# How does an antibody fit the S1 domain of exoribonuclease 2?

The surface this antibody Fv covers is made of strands, short helices and a loop, with hydrophobic side chains lying among charged ones. It belongs to the S1 motif domain of exoribonuclease 2 from Baumannia cicadellinicola subsp. Homalodisca coagulata.

Target sequence: HIRYSAEIIDIYRNGMRIRLLDNGAIAFIPALLIHNIRDELICNQDIGIVQIQGKERYRQGDTIEVYIKEVHIDNRSIIAKIV

Starting antibody: VH: EVQLVESGGGLVQPGGSLRLSCAASGFSLWLFGMNWVRQAPGKGLEWVGEIRPKFLGGTTHYAESVKGRFTISRDDSKNSLYLQMNSLKTEDTAVYYCARGWIVVVEGFDEPDPEDPWGQGTTVTVSS VL: DIVMTQTPLSLSVTPGQPASISCKSSQSLTKYNGYSYFNWVLQKPGQSPQRLIYEISNRDSGVPDRFSGSGSGTDFTLKISRVEAEDVGVYYCMQLRKGPTFGQGTKLEIK

Modelled complex:
């Protein structure tokens, strides 16, 4: 698996929008690929953080490592997962 | 003009099998979870099962009344959803609808999906 | 295994008058990760079901503003401020938290 460094640019209720540092490409990390227990996961769009079990885990502006899970050229969609 | 069109319904004897199809158009199926819902004659709506997008593992979940007998599958390259029904019982008689998932996991969408189409349904009759 | 209980199961309303439908869930449907796991669905005579209200109070596209949803926790209400002939059908509440389930339906008729 090829690893990419990415910046978290937006937090939505359903996941995180990221930018790959190497090429500027935009990708999405679905919330359920961050944490698979929905009741333990809060993606707080208003303050730009992701909490797992009540503890902040990710924040807008953070740099994270990801790998590309799916690419769908027809929709210009890239799905990524945190390493 | 998002559309879902079910097909494959018909008359089948108890213990038989039938395969329903749901053709999607106007949107890309790979982005969404999908559901089957049924309605017995004169009765209310009953959820049958779901299938999640492949990028979430493509997992399926079923109502207890059909578990072990029904299998949901998807072919994203054909924009199609399927319901394989085995060991059919008279109580499986219903109109079967496919419905797009209520939670969108693709960027830029708030949940639930701002469009929530249901198909027109296909009728399954299980009778001897 | 969340049970959804609607009241009334049948409602006959004079045109222009208000209508109200109640739905109670056996478990809370709000305050989970910012989501509200409750919708209203309408099935008009001879038609497929269609979403009417999502996340308790948000009207779907094309739904008139005489329809409003409210509620929290386990108690939810759909109101129609002035019933019109086109509003006839069966209204279902629906939970989305754990294996979707529907209420029994409320049949709305014109008196």
């Amino acid at each position: 698996h090829i690893r990419y460094s990415a910046e978290i640019i937006d937090i939505y209720r359903n996941g995180m929008r990221i930018r790959l540092l190497d090429n500027g490409a935009i990708a999405f990390i679905p919330a359920l690929l961050i944490h698979n227990i929905r009741d333990e996961l809060i993606c707080n769009q208003d303050i730009g953080i992701v909490q797992i079990q009540g503890k902040e885990r990710y924040r807008q502006g953070d740099t994270i490592e990801v790998y590309i899970k799916e690419v769908h050229i027809d929709n210009r969609s890239i799905i990524a997962k945190i390493v | 003009e998002v559309q879902l069109v079910e097909s494959g319904g018909g008359l089948v004897q108890p213990g038989g099998s039938l395969r329903l199809s749901c053709a999607a158009s106007g949107f890309s199926l790979w982005l969404f979870g999908m559901n089957w819902v049924r309605q017995a004659p004169g009765k209310g709506l009953e959820w049958v099962g779901e299938i999640r997008p492949k990028f979430l593992g493509g997992t399926t979940h079923y109502a207890e009344s059909v578990k072990g007998r029904f299998t949901i599958s998807r072919d994203d390259s054909k924009n199609s959803l399927y319901l394989q029904m085995n060991s059919l019982k008279t109580e499986d008689t219903a109109v079967y609808y496919c419905a797009r998932g209520w939670i969108v996991v693709v960027e830029g969408f708030d949940e639930p999906d701002p469009e929530d189409p249901w198909g027109q349904g296909t009728t399954v009759t299980v009778s001897s | 295994d969340i049970v959804m209980t609607q009241t009334p199961l049948s409602l006959s309303v004079t045109p222009g008058q208000p209508a109200s439908i109640s739905c109670k869930s056996s478990q809370s449907l709000t305050k989970y990760n910012g989501y509200s796991y409750f919708n209203w669905v309408l099935q008009k005579p001879g038609q497929s079901p269609q979403r009417l209200i999502y996340e308790i109070s948000n009207r779907d596209s094309g739904v008139p503003d005489r329809f409003s949803g409210s509620g929290s926790g386990t108690d939810f209400t759909l109101k129609i401020s002035r019933v019109e002939a086109e509003d006839v059908g069966v209204y279902y509440c629906m939970q989305l938290r754990k294996g979707p389930t529907f209420g029994q339906g409320t049949k709305l008729e014109i008196k």

Every structure and binding outcome here is computed, and nothing is measured. Antibody residues are marked heavy or light and numbered sequentially along each chain. Each candidate is made from, and compared with, the current lead, initially the starting antibody.

## Heavy R52L, F55Y, E107I; light E55R

Would these changes compromise the antibody's hold? Yes, severely, the prediction says.

No reliable pose emerges, so only the old contacts offer clues. Light E55 forms a salt bridge with target R13, and reversing its charge plausibly causes repulsion. Disturbing heavy F55, which rests against target P30, E70 and I79, could also contribute.

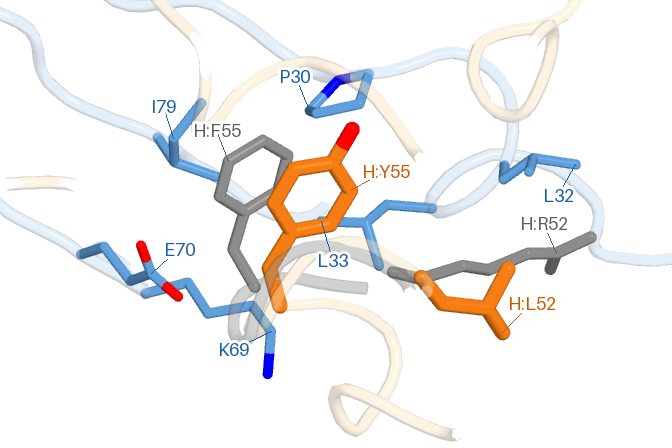
Heavy F55Y and R52L near target P30, L32, E70 and I79, with old side chains gray, new ones orange and target residues blue. Only one of the repeated predictions is pictured each time, with dashes for its possible hydrogen bonds; the text counts only contacts that most of the models share.

## Heavy F55G, F109P; light Y32L, Y35L

Is binding compromised by this set? Yes, predicted binding is far weaker.

The candidate cannot be placed with confidence. Three contacting rings disappear together: heavy F55 from around target P30, light Y32 from target D39, and light Y35 from target R13. Glycine and leucine probably cannot replace those broad surfaces.

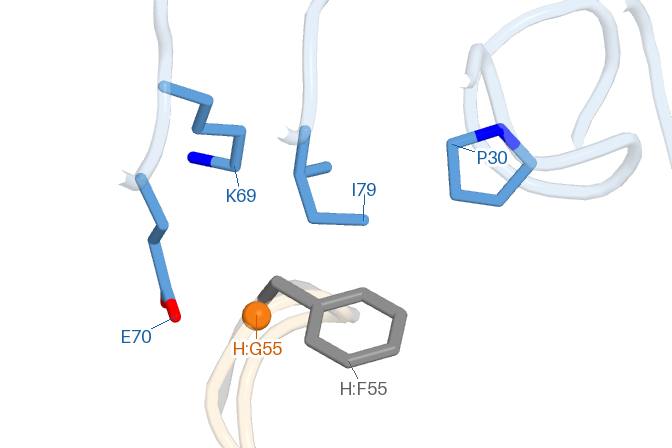
Heavy F55G, laid onto the earlier pose, beside target P30, K69, E70 and I79.

## Light N33G, R97N

Do light N33G and R97N disrupt association? Yes, modelled association suffers greatly.

In the current lead, light N33 lies against target I42 and light R97 pairs with target D39. The new pose is uncertain, but neutral asparagine cannot supply that salt bridge.

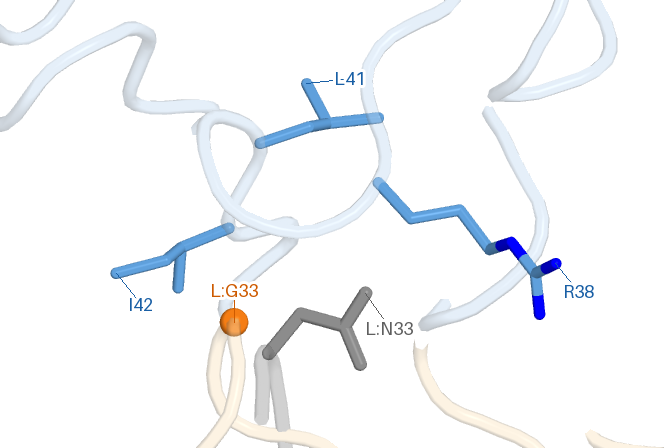
Light N33G beside target R38, L41 and I42.

## Heavy L31P, V106I

What do heavy L31P and V106I do to affinity? They raise predicted affinity, and this candidate becomes the current lead.

The contacts do not explain why. Heavy position 31 has no lasting contact before or after, and heavy I106 only grazes target N14, where valine made a backbone hydrogen bond.

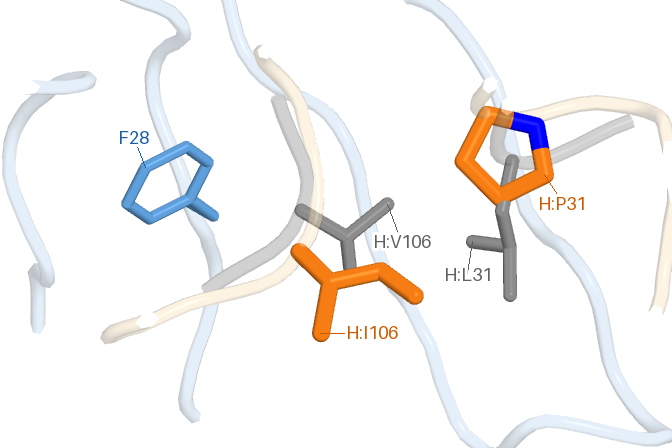
Heavy V106I and L31P with target F28.

## Heavy S28T, V104L; light Y35F

Would this trio loosen the hold? Unlikely; the predicted hold stays about the same, and the current lead stands.

Heavy T28 loses serine's hydrogen bond to target N75, and heavy position 104 remains marginal. Light F35 still lies against target R13 but lacks the hydroxyl that bonded to its backbone, suggesting the ring matters more.

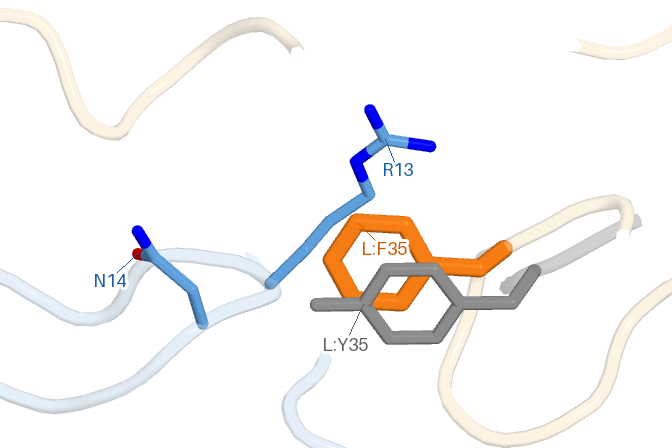
Light Y35F beside target R13 and N14.

## Heavy L56A; light Y35N

Do heavy L56A and light Y35N compromise binding? Yes, computed binding falls sharply.

No trustworthy pose results. Alanine is probably too short to cover target L32 and L33 as heavy L56 does, while light N35 has no ring to lay against target R13.

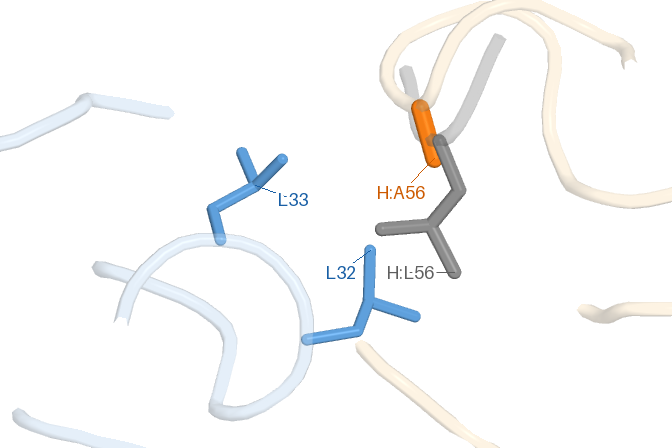
Heavy L56A beside target L32 and L33.

## Heavy I103Q, V104F; light G34N, Y35F

Does this combination disrupt association? No, predicted association improves, and all four changes carry forward.

Light N34 keeps glycine's backbone hydrogen bond to target R13, light F35 keeps the ring contact without the hydroxyl bond, and light N33 gains packing against target I42. Neither new heavy residue makes steady contact, so the source of the gain is unclear.

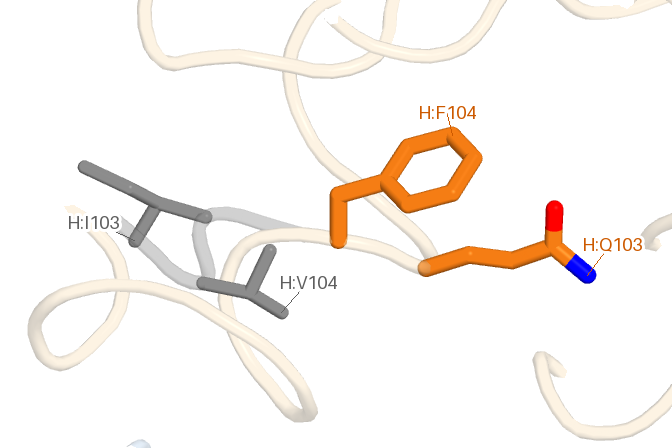
Heavy V104F and I103Q, with the old binder laid onto the new pose and no target residue close enough to draw.

## Heavy K54R, D110V; light R97Q

What do these changes do to affinity? They lower it greatly in the prediction.

Heavy R54 gains a salt bridge with target E70, and heavy V110 meets target Y12 and N14. However, light Q97 trades the salt bridge with target D39 for a backbone hydrogen bond to target R38, and light Y32 also leaves that aspartate. These losses may outweigh the gains.

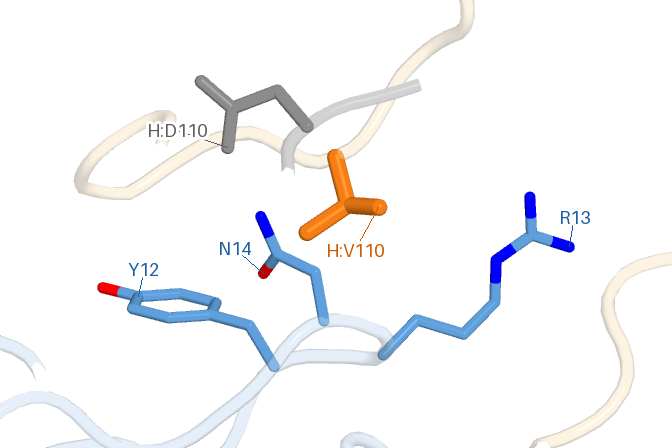
Heavy D110V near target Y12, R13 and N14, with the old binder laid onto the new pose.

## Heavy W102E, E107L

Would heavy W102E and E107L weaken the hold? Unlikely; it is predicted to tighten, and both join the current lead.

Heavy E102 forms a salt bridge with target R38, where tryptophan had no steady partner. This may offset the repulsion between that arginine and heavy R52. Heavy L107 now brushes target N75 and S77, while heavy V105 settles against target F28 and I79.

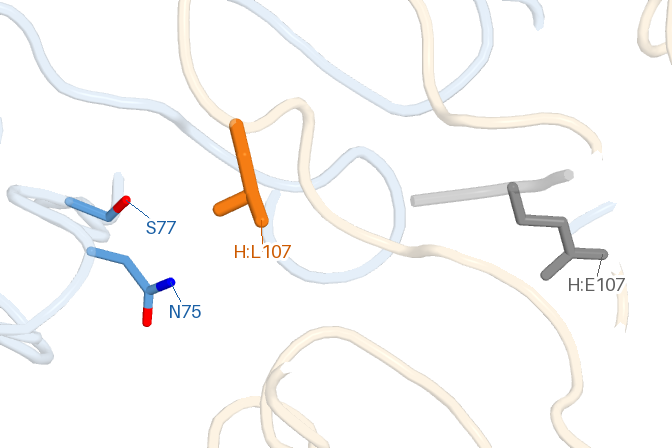
Heavy E107L near target N75 and S77, with the old binder laid onto the new pose.

## Heavy P112E; light Y32R, K98I

Is binding compromised by this trio? No, predicted binding is about level, and the changes are not kept.

Heavy E112 adds a salt bridge with target R13, light position 32 shifts its faint contact from target D39 to I42, and light position 98 remains uninvolved. An extra charge pair does not guarantee a gain.

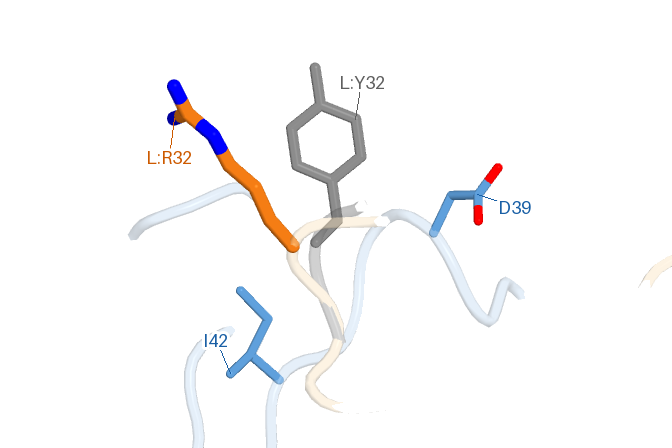
Light Y32R beside target D39 and I42.

## Heavy R52K, L107T, G108S; light N34I

Does this set disrupt association? Yes, modelled association weakens.

Light I34 leans on target I42 but gives up the backbone hydrogen bond to target R13, and heavy K52 leaves a positive charge near target R38. Although heavy T107 meets target S77, hydrogen bonds to target N75 and E70 vanish elsewhere, plausibly a poor trade.

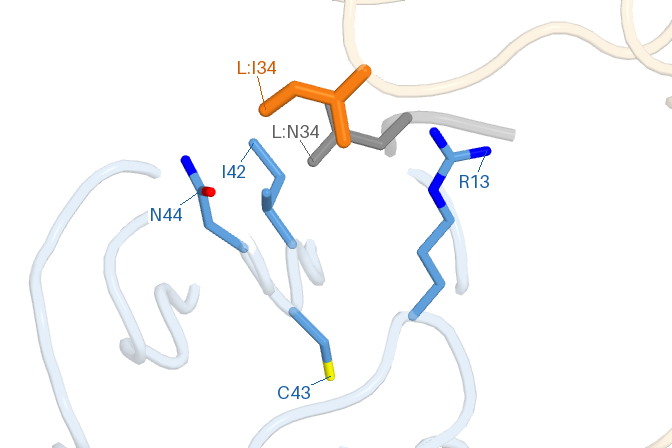
Light N34I among target R13, I42, C43 and N44.

## Heavy E102Y, F104I

What do heavy E102Y and F104I do to affinity? Expected affinity drops steeply.

Heavy E102's salt bridge with target R38 disappears, as does the contact heavy F104 makes with target L32 in the current lead. Neither replacement engages steadily. Neighbouring contacts with target F28 and Y12 also go, suggesting that the wider loop is unsettled.

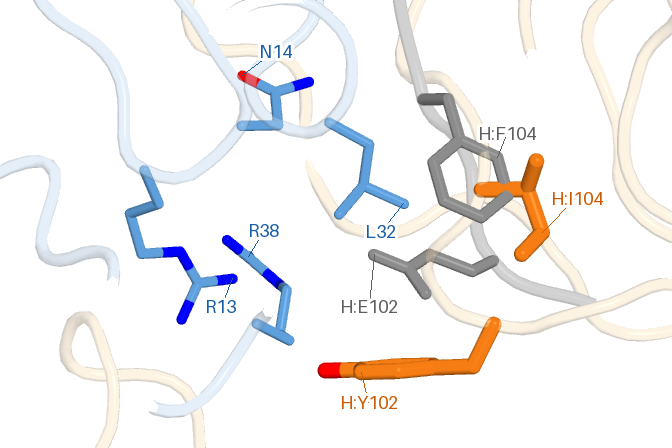
Heavy F104I and E102Y with target R13, N14, L32 and R38.

## Light N34K, Y37L

Would light N34K and Y37L compromise the hold? Yes, a looser hold is predicted.

Light L37 meets target R38 more fully than tyrosine does, but light K34 loses the backbone hydrogen bond to target R13. Lysine may be unwelcome beside that arginine.

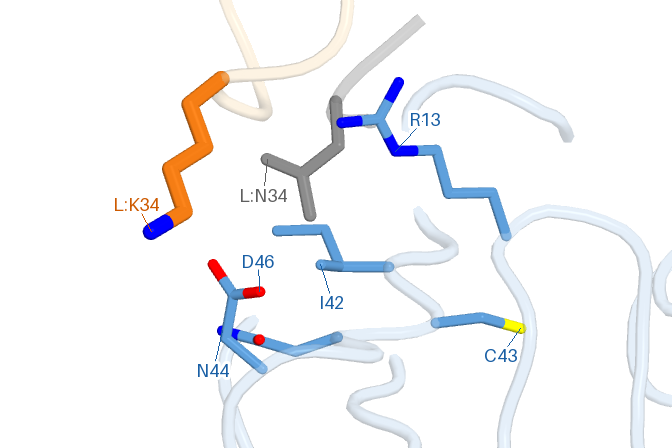
Light N34K near target R13, I42, N44 and D46.

## Heavy G108P, E115D, D116N

Do these changes compromise binding? No, they strengthen predicted binding and enter the current lead.

Heavy P108 rests against target S77, where glycine only skimmed target R17. Heavy L107 and D110 gain backbone hydrogen bonds to target R17, and heavy F109 moves onto target I26. Proline may stiffen CDR-H3 in a useful shape, though the other two changes could help without touching the target.

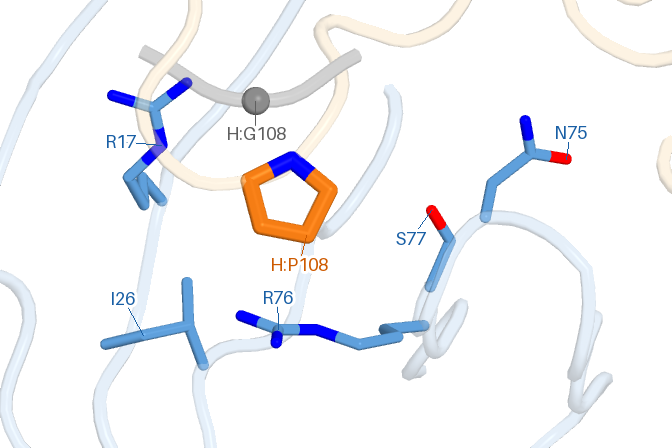
Heavy G108P among target R17, I26, N75 and S77.

## Heavy F104L; light F35Y

Do heavy F104L and light F35Y disrupt association? Yes, computed association declines.

Light Y35 restores the hydrogen bond to the backbone of target R13, but heavy L104 only grazes target L32, which phenylalanine meets firmly. The lost packing may be responsible, although neither change is tested alone.

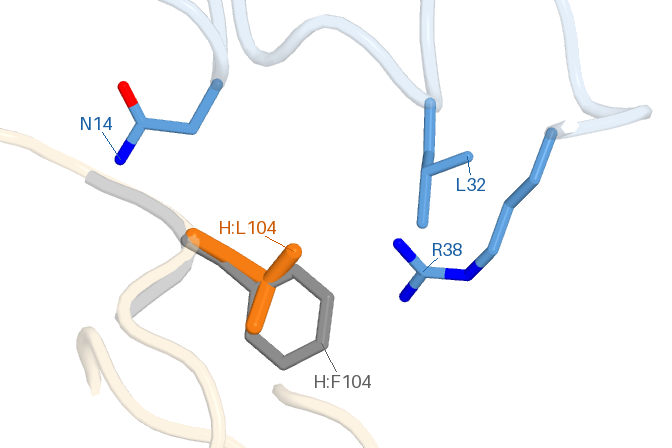
Heavy F104L near target N14, L32 and R38.

## Heavy L56V, L107H; light N33S

What does this trio do to affinity? Predicted affinity is far lower.

Heavy V56 still covers target L32 and L33, and heavy H107 keeps leucine's contacts with target R17 and N75. Light S33 loses a hydrogen bond to the backbone of target R38, and heavy F55 loses one to target E70. These losses only partly explain so large a fall.

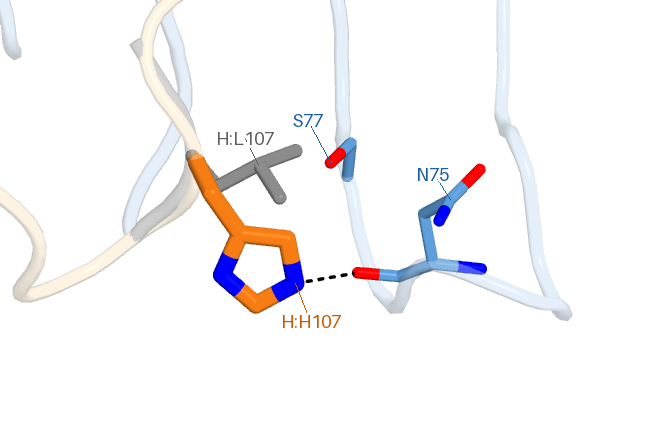
Heavy L107H beside target N75 and S77.

## Heavy W30S, F55W

Would heavy W30S and F55W loosen the hold? Yes, the modelled hold is much weaker.

Heavy S30 still hydrogen-bonds to target N75 but loses tryptophan's packing against target H72, S77 and I79. Heavy W55 extends onto target H72 and I79, apparently without compensating.

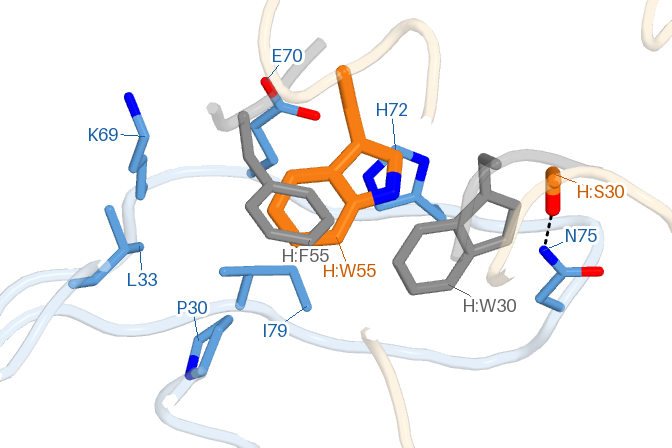
Heavy F55W and W30S with target P30, E70, H72, N75 and I79.

## What does this target want from a binder?

The best design overall carries heavy L31P, W102E, I103Q, V104F, V106I, E107L, G108P, E115D and D116N, with light G34N and Y35F. Its interface is confidently modelled, and its predicted binding is far better than the starting antibody's.

Final antibody: VH: EVQLVESGGGLVQPGGSLRLSCAASGFSLWPFGMNWVRQAPGKGLEWVGEIRPKFLGGTTHYAESVKGRFTISRDDSKNSLYLQMNSLKTEDTAVYYCARGEQFVILPFDEPDPDNPWGQGTTVTVSS VL: DIVMTQTPLSLSVTPGQPASISCKSSQSLTKYNNFSYFNWVLQKPGQSPQRLIYEISNRDSGVPDRFSGSGSGTDFTLKISRVEAEDVGVYYCMQLRKGPTFGQGTKLEIK

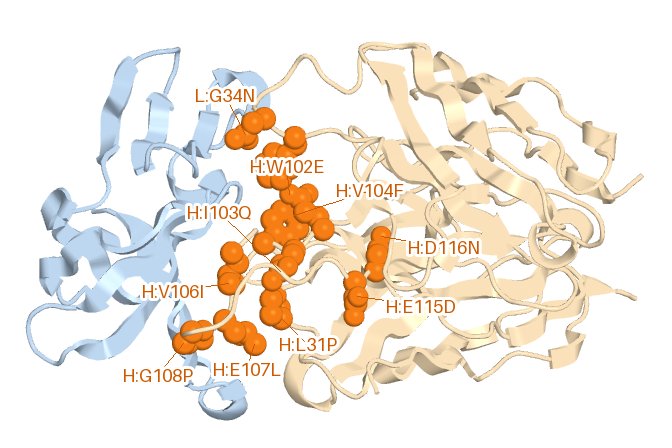
The final complex, with the target pale blue, the binder pale orange and side chains that differ from the start as orange spheres.

Because changes always come in groups, each position's role is an inference. The predictions favor large hydrophobic side chains over the target's strands and helical leucines: heavy W30 on target H72 and I79, heavy F55 on target P30, and heavy L56 and F104 on target L32. Heavy V105 and I106 cover target F28, while heavy P108 sits in a loop whose backbone bonds to target R17.

They also favor opposite charges: heavy E102 for target R38, light E55 for target R13, and light R97 for target D39. Target R13 is further served by a ring at light position 35 and a backbone bond from light position 34, which glycine and asparagine preserve but isoleucine and lysine do not.

The predictions argue against shrinking the hydrophobic anchors, neutralizing or reversing those paired charges, and counting on a new contact elsewhere to repay the loss.